The starting design was an antibody Fv, made of heavy (HC) and light (LC) variable domains, sitting against a mostly loop-built, highly charged surface of a Uma2 family endonuclease from Aphanizomenonaceae.

Target: MPFYAIYEVEKSSVEVYHLVDGKYEKMPANERGHFPIPPMGVELGIQQDTEIPCLRWWTRDGEMLLTGNERADEQQRRADEQQQRADQERQQKEKLAAYLKSIGVNPDEIP

Starting design: VH: DVQLQESGPSLVKPSQTLSLTCSVTGDSITNKFWSWIRKFPGNRLEYMGYVRSPRDIRYNPSLKSRISITRDTSKNQYYLDLNSVTTEDTATYYCANLNRGYWGQGTLVTVSA VL: DIVLTQSPATLSVTPGNSVSLSCRASQSIDDSLHWYQQKSHESPRLLIKFASTLMSGIPSRFSGSGSGTDFTLSINSVETEDFGMYFCQQDMYSPTTFGGGTKLEIK

Numbering runs sequentially along each chain. Binder residues carry an HC or LC label, and unlabelled residues are the target's. All structures and outcomes here were computed rather than measured, and real binding may differ.

The LC CDR3 loop lay along Pro28, Glu31 and Arg32, while HC Phe33 rested against Arg32, His34, Trp58 and Gly62. Around them, salt bridges joined HC Arg52 to Asp49, HC Arg100 to Asp61 and Glu63, LC Asp31 to Arg60, and LC Asp91 to Arg32. Each trial was made on, and compared with, the best design so far, called the baseline.

## Trial 1: HC D56T

The HC D56T variant was predicted to bind the target better. HC Asp56, in CDR2, had made no steady contact, whereas threonine hydrogen-bonded to Asp49. Replacing a carboxylate with a neutral hydroxyl plausibly suited this acidic neighbour.

Elsewhere, HC Tyr50 gained a hydrogen bond to the Glu31 backbone, HC Asn99 gained one to the Asp61 backbone while losing its packing on Gly62, and LC Lys49 formed a salt bridge with Asp61. The benefit may therefore have been partly indirect. The mutation joined the baseline.

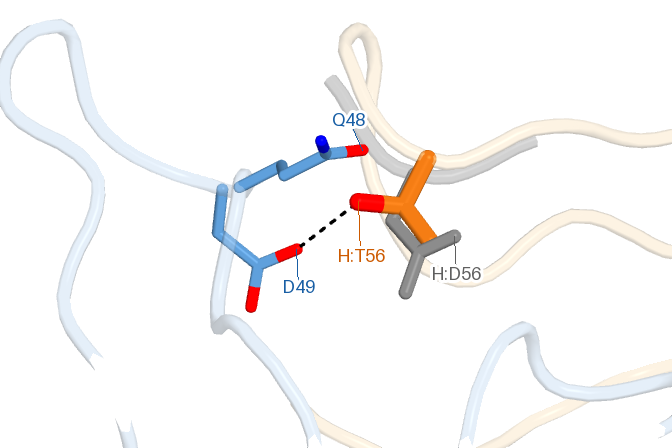
HC D56T near Gln48 and Asp49, with the old side chain in gray, the new one in orange and target residues in blue. Dashes in these pictures mark polar contacts in a single prediction; the discussion ignores those that don't recur across predictions.

## Trial 2: HC F33W

With HC F33W, the predicted association with the target improved. In the baseline, this CDR1 phenylalanine now rested only on Arg32 and Gly62. Tryptophan kept those contacts, reached His34 and Trp58, and hydrogen-bonded to the Gly62 backbone. An indole offers both a broader surface than a phenyl ring and an NH donor, and this site appeared to use both. The mutation was carried forward.

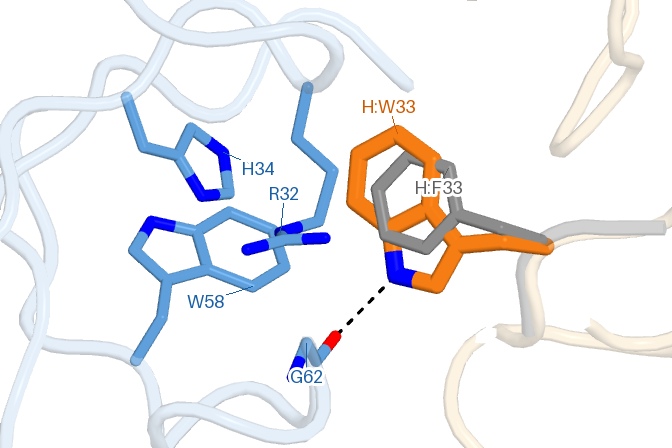
HC F33W with Arg32, His34, Trp58 and Gly62.

## Trial 3: LC F50H

Between the baseline and the LC F50H variant, neither emerged as the better predicted binder. Histidine lay against Arg60 just as the CDR2 phenylalanine had. Flat rings often pack well on arginine, and a smaller, more polar one apparently sufficed. Phenylalanine stayed.

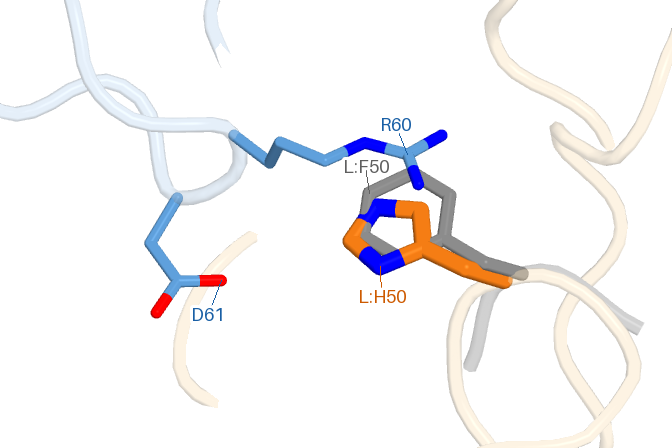
LC F50H beside Arg60 and Asp61.

## Trial 4: LC K49E

The LC K49E variant was expected to bind about as well as the baseline. This framework lysine had formed a salt bridge with Asp61, and glutamate put a like charge there instead. The contacts alone do not explain why that was tolerated, although charge pairs can count for little when water screens them. The mutation was not kept.

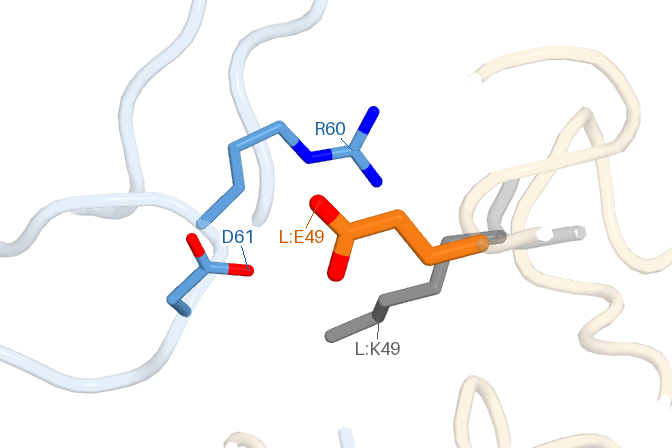
LC K49E near Arg60 and Asp61.

## Trial 5: HC N99S

With HC N99S, binding seemed to hold in the prediction. The CDR3 asparagine had hydrogen-bonded to Arg32 and to the Asp61 backbone, and also packed against Asp61. The shorter serine preserved the Asp61 contacts but let go of Arg32, suggesting that this bond was dispensable. The baseline was unchanged.

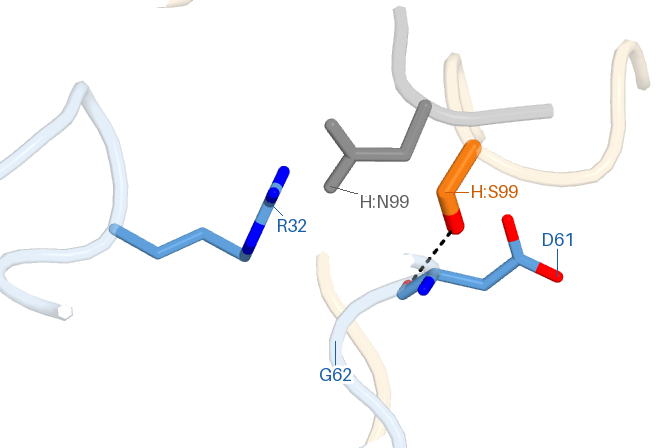
HC N99S with Arg32, Asp61 and Gly62.

## Trial 6: LC D91A

Neither the baseline nor the LC D91A variant had a predicted edge. The CDR3 aspartate had made a salt bridge with Arg32 and a backbone-to-backbone hydrogen bond with Glu31. Alanine lost both and merely grazed Asn30, and LC Thr96 also lost a hydrogen bond to Glu31. Why these losses cost so little is not clear from the contacts. Aspartate remained.

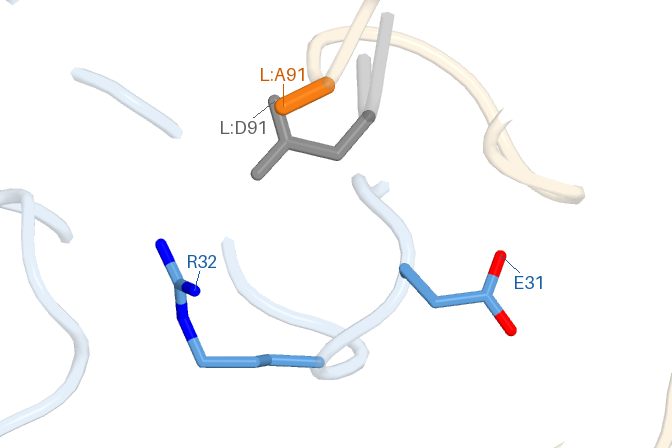
LC D91A near Glu31 and Arg32.

## Trial 7: HC N99H

The HC N99H variant bound about equally well, according to the prediction. Histidine kept a hydrogen bond to Arg32 and packed against both Arg32 and Asp61, but gave up asparagine's bond to the Asp61 backbone. The position evidently had room for a ring without rewarding it, and the mutation was set aside.

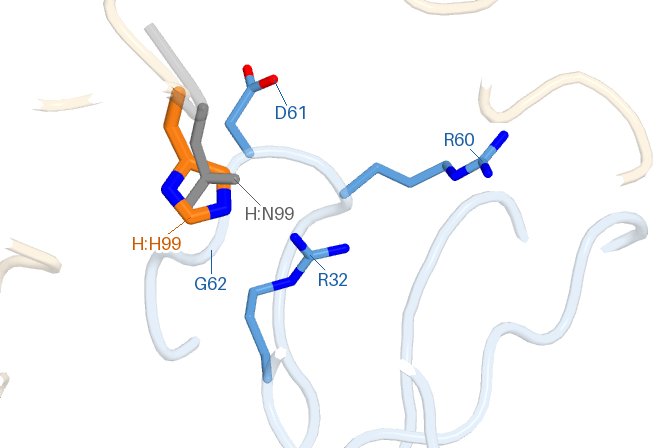
HC N99H among Arg32, Arg60, Asp61 and Gly62.

## Trial 8: HC N99K

With HC N99K, the modelled association held steady. Lysine lost asparagine's hydrogen bonds and brought a positive charge close to Arg32, while still packing on Asp61. Its flexibility may have softened the repulsion, or the position may simply have been insensitive to side-chain chemistry. Asparagine stayed.

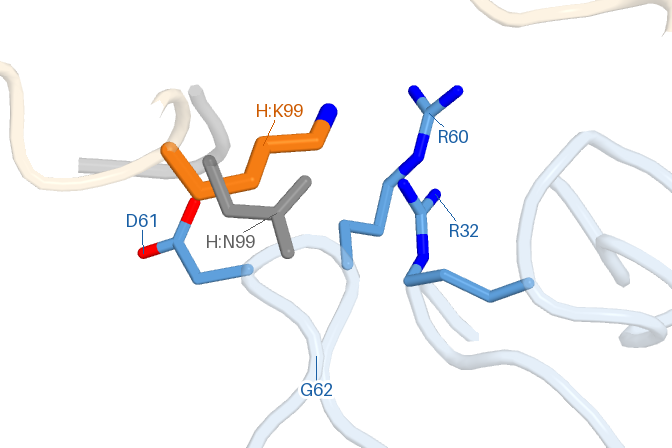
HC N99K among Arg32, Arg60, Asp61 and Gly62.

## Trial 9: HC R52L

Of the baseline and the HC R52L variant, the baseline was the better predicted binder. The CDR2 arginine had packed against Asp49 and Trp58 while forming a salt bridge with Asp49. Leucine, shorter and uncharged, only brushed Trp58.

The neighbours changed too. HC Thr56 lost its hydrogen bond to Asp49, and HC Arg55 traded its packing on Thr50 and Glu51 for a bond to the Thr50 backbone. Arginine probably helped seat the whole loop by combining reach with a complementary charge. The mutation was rejected.

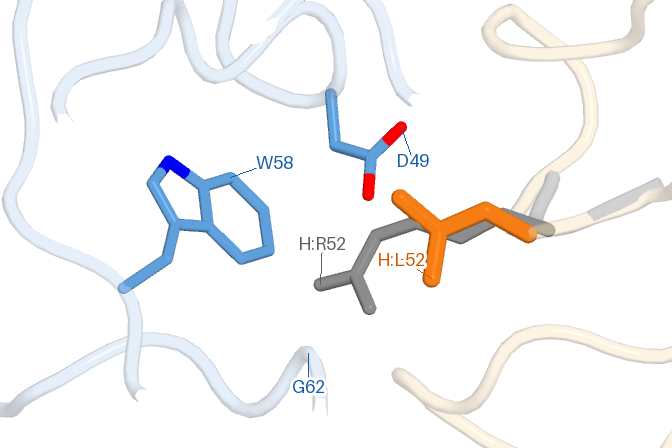
HC R52L with Asp49, Trp58 and Gly62.

## Trial 10: LC M92Y

The LC M92Y variant was predicted to bind more strongly. In the baseline, this CDR3 methionine only skimmed Ala29, Asn30 and Glu31. Tyrosine settled against Met27, Pro28 and Pro36, a nonpolar patch on an otherwise charged surface. Aromatic faces pack well on proline rings and methionine side chains, which likely accounted for the gain. The mutation entered the baseline alongside HC D56T+F33W.

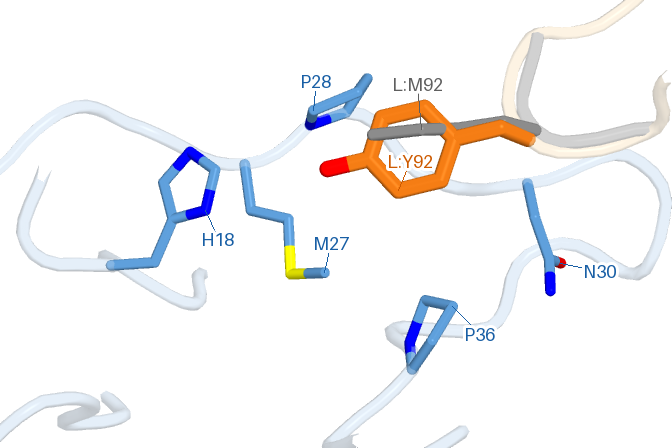
LC M92Y with His18, Met27, Pro28, Asn30 and Pro36.

## Trial 11: HC N99D

With HC N99D, predicted binding stayed about level. Aspartate turned asparagine's hydrogen bond to Arg32 into a salt bridge and still packed on Asp61, while HC Tyr50 gained a bond to the Arg32 backbone. However, LC Asp91 lost its own salt bridge to Arg32, so the arginine appeared simply to have changed partners. The mutation was not adopted.

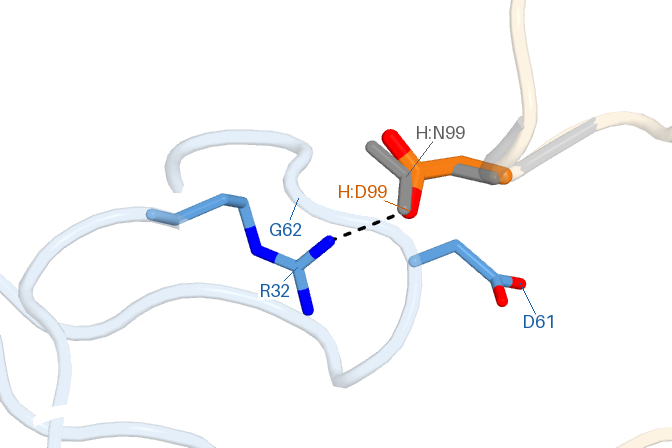
HC N99D with Arg32, Asp61 and Gly62.

## Trial 12: HC S28D

The prediction favored neither the baseline nor the HC S28D variant. This CDR1 position made no steady target contact as serine or as aspartate, so the added charge had no evident partner. Across the interface, LC Tyr92 lost touch with Met27 without apparent cost. Serine remained.

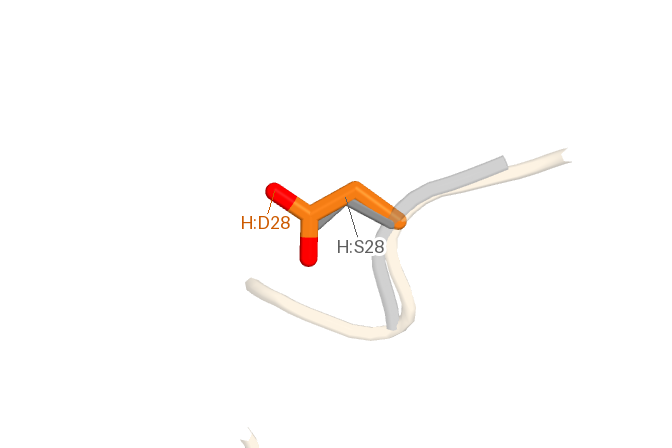
HC S28D, with no target residue close enough to be drawn.

## Trial 13: LC D91L

The LC D91L variant was expected to bind about as well as the baseline. Like alanine, leucine lost the Arg32 salt bridge and the backbone bond to Glu31, and only brushed Asn30. LC Thr96 again lost a hydrogen bond to Glu31. The extra hydrophobic bulk found nothing to pack on, and the result again suggested that aspartate contributed less than its contacts implied. The baseline stood.

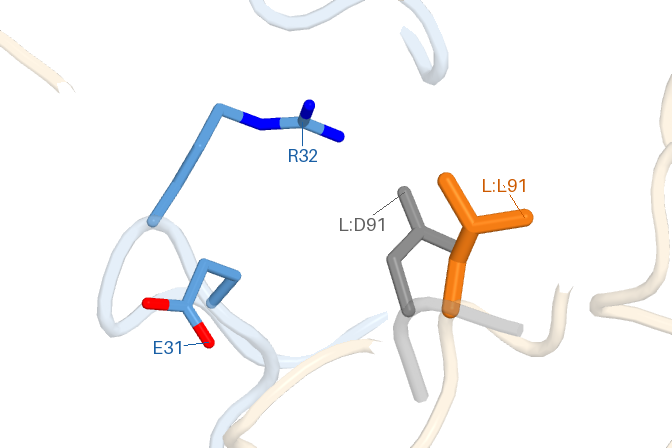
LC D91L near Glu31 and Arg32.

## Trial 14: HC T30R

With HC T30R, the computed association was essentially unchanged. Neither threonine nor the much longer arginine made steady contact with the target from this CDR1 position. Nearby HC Lys32 gained a salt bridge with Glu63, but that brought no discernible benefit, and the mutation was dropped.

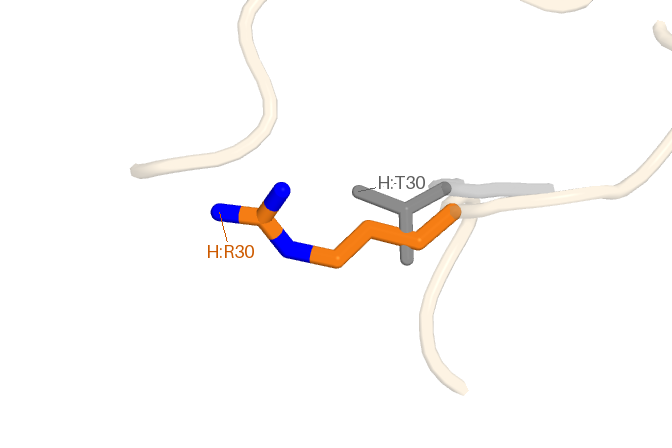
HC T30R, with no target residue close enough to be drawn.

## Trial 15: LC Y92L

Between the baseline and the LC Y92L variant, the prediction favored the baseline. Leucine still packed on Pro36 but lost tyrosine's contacts with Met27 and Pro28. Together with the earlier methionine, this suggested that hydrophobicity alone was not enough, and that a broad ring was better shaped to span the patch. Tyrosine was retained.

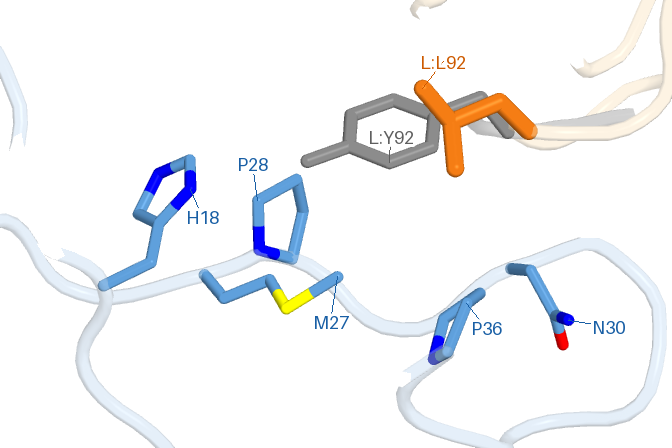
LC Y92L with His18, Met27, Pro28, Asn30 and Pro36.

## Trial 16: HC N31Q

The HC N31Q variant was predicted to bind about equally well. The CDR1 asparagine had only fleeting contact with Asp49 and Glu63, and glutamine only with Glu63. Lengthening the amide side chain produced no firm interaction, so the baseline was unchanged.

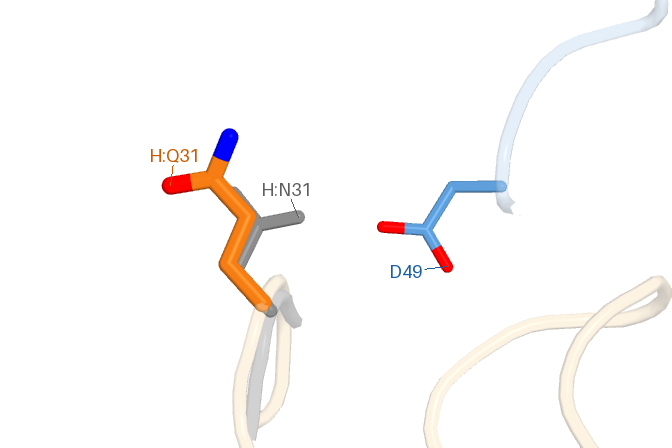
HC N31Q near Asp49.

## Trial 17: LC P95N

With LC P95N, the modelled association appeared to hold. The CDR3 proline had made only slight contact with Glu31. Unlike proline, asparagine has a backbone NH, and its backbone hydrogen-bonded to that glutamate. Meanwhile LC Ser94 lost both its hydrogen bond and its packing with Glu31, so the changes may have cancelled out. Proline stayed.

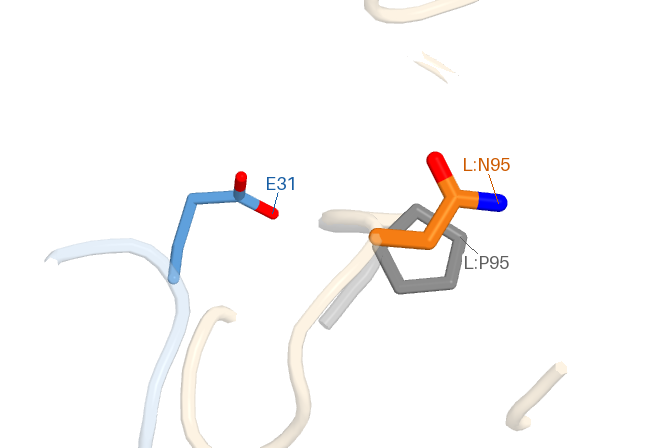
LC P95N beside Glu31.

## Trial 18: LC D30E

Neither the baseline nor the LC D30E variant came out ahead in predicted binding. The CDR1 aspartate had just grazed Pro38, while the longer glutamate reached His18 and formed a hydrogen bond. LC Tyr92 also lost its contact with Met27. The new bond, at the rim of the site, gave no net advantage, and the mutation was not kept.

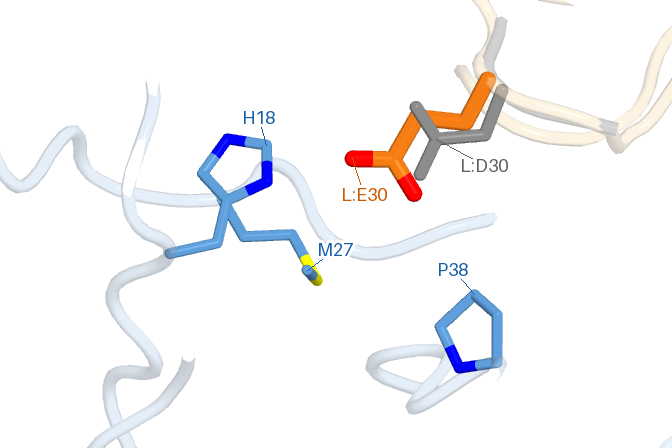
LC D30E with His18, Met27 and Pro38.

## The resulting design

The best design overall combined HC D56T+F33W with LC M92Y. It was predicted to bind far better than the starting design, although its modelled interface was only moderately confident.

Final design: VH: DVQLQESGPSLVKPSQTLSLTCSVTGDSITNKWWSWIRKFPGNRLEYMGYVRSPRTIRYNPSLKSRISITRDTSKNQYYLDLNSVTTEDTATYYCANLNRGYWGQGTLVTVSA VL: DIVLTQSPATLSVTPGNSVSLSCRASQSIDDSLHWYQQKSHESPRLLIKFASTLMSGIPSRFSGSGSGTDFTLSINSVETEDFGMYFCQQDYYSPTTFGGGTKLEIK

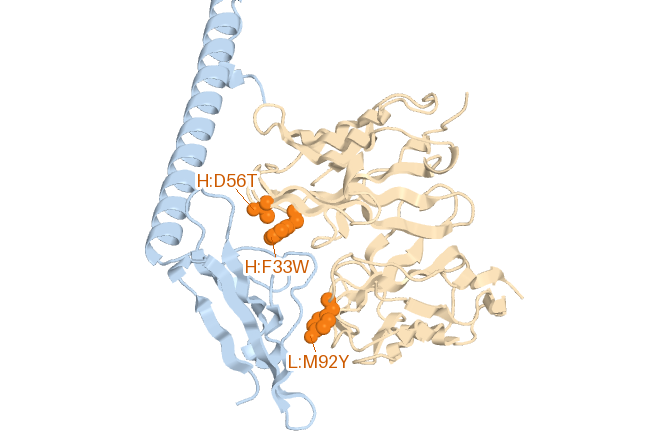
The whole final complex, with the target in pale blue, the binder in pale orange and side chains that differ from the start as orange spheres.

## What this target wants

The predictions favored large aromatic side chains at two sites. At HC 33, tryptophan covered Arg32, His34, Trp58 and Gly62 and added a hydrogen bond to the target's backbone. At LC 92, tyrosine spanned Met27, Pro28 and Pro36. Around Asp49, they favored a long, positive arginine at HC 52 and a neutral hydrogen-bonding threonine at HC 56.

Glu31 was held by HC Tyr47, HC Tyr50, HC Arg58, LC Ser94 and LC Thr96. These aromatic and polar residues were never mutated, so their individual importance remained untested.

The predictions argued against leucine at HC 52, aspartate at HC 56, and methionine or leucine at LC 92. They were largely indifferent to the substitutions tried at HC 99 and LC 49, 50, 91 and 95, even when salt bridges came or went, and to those at the peripheral HC 28, 30 and 31 and LC 30. Overall, they favored well-fitted aromatic packing and complementary chemistry around Asp49 over simply adding polar contacts.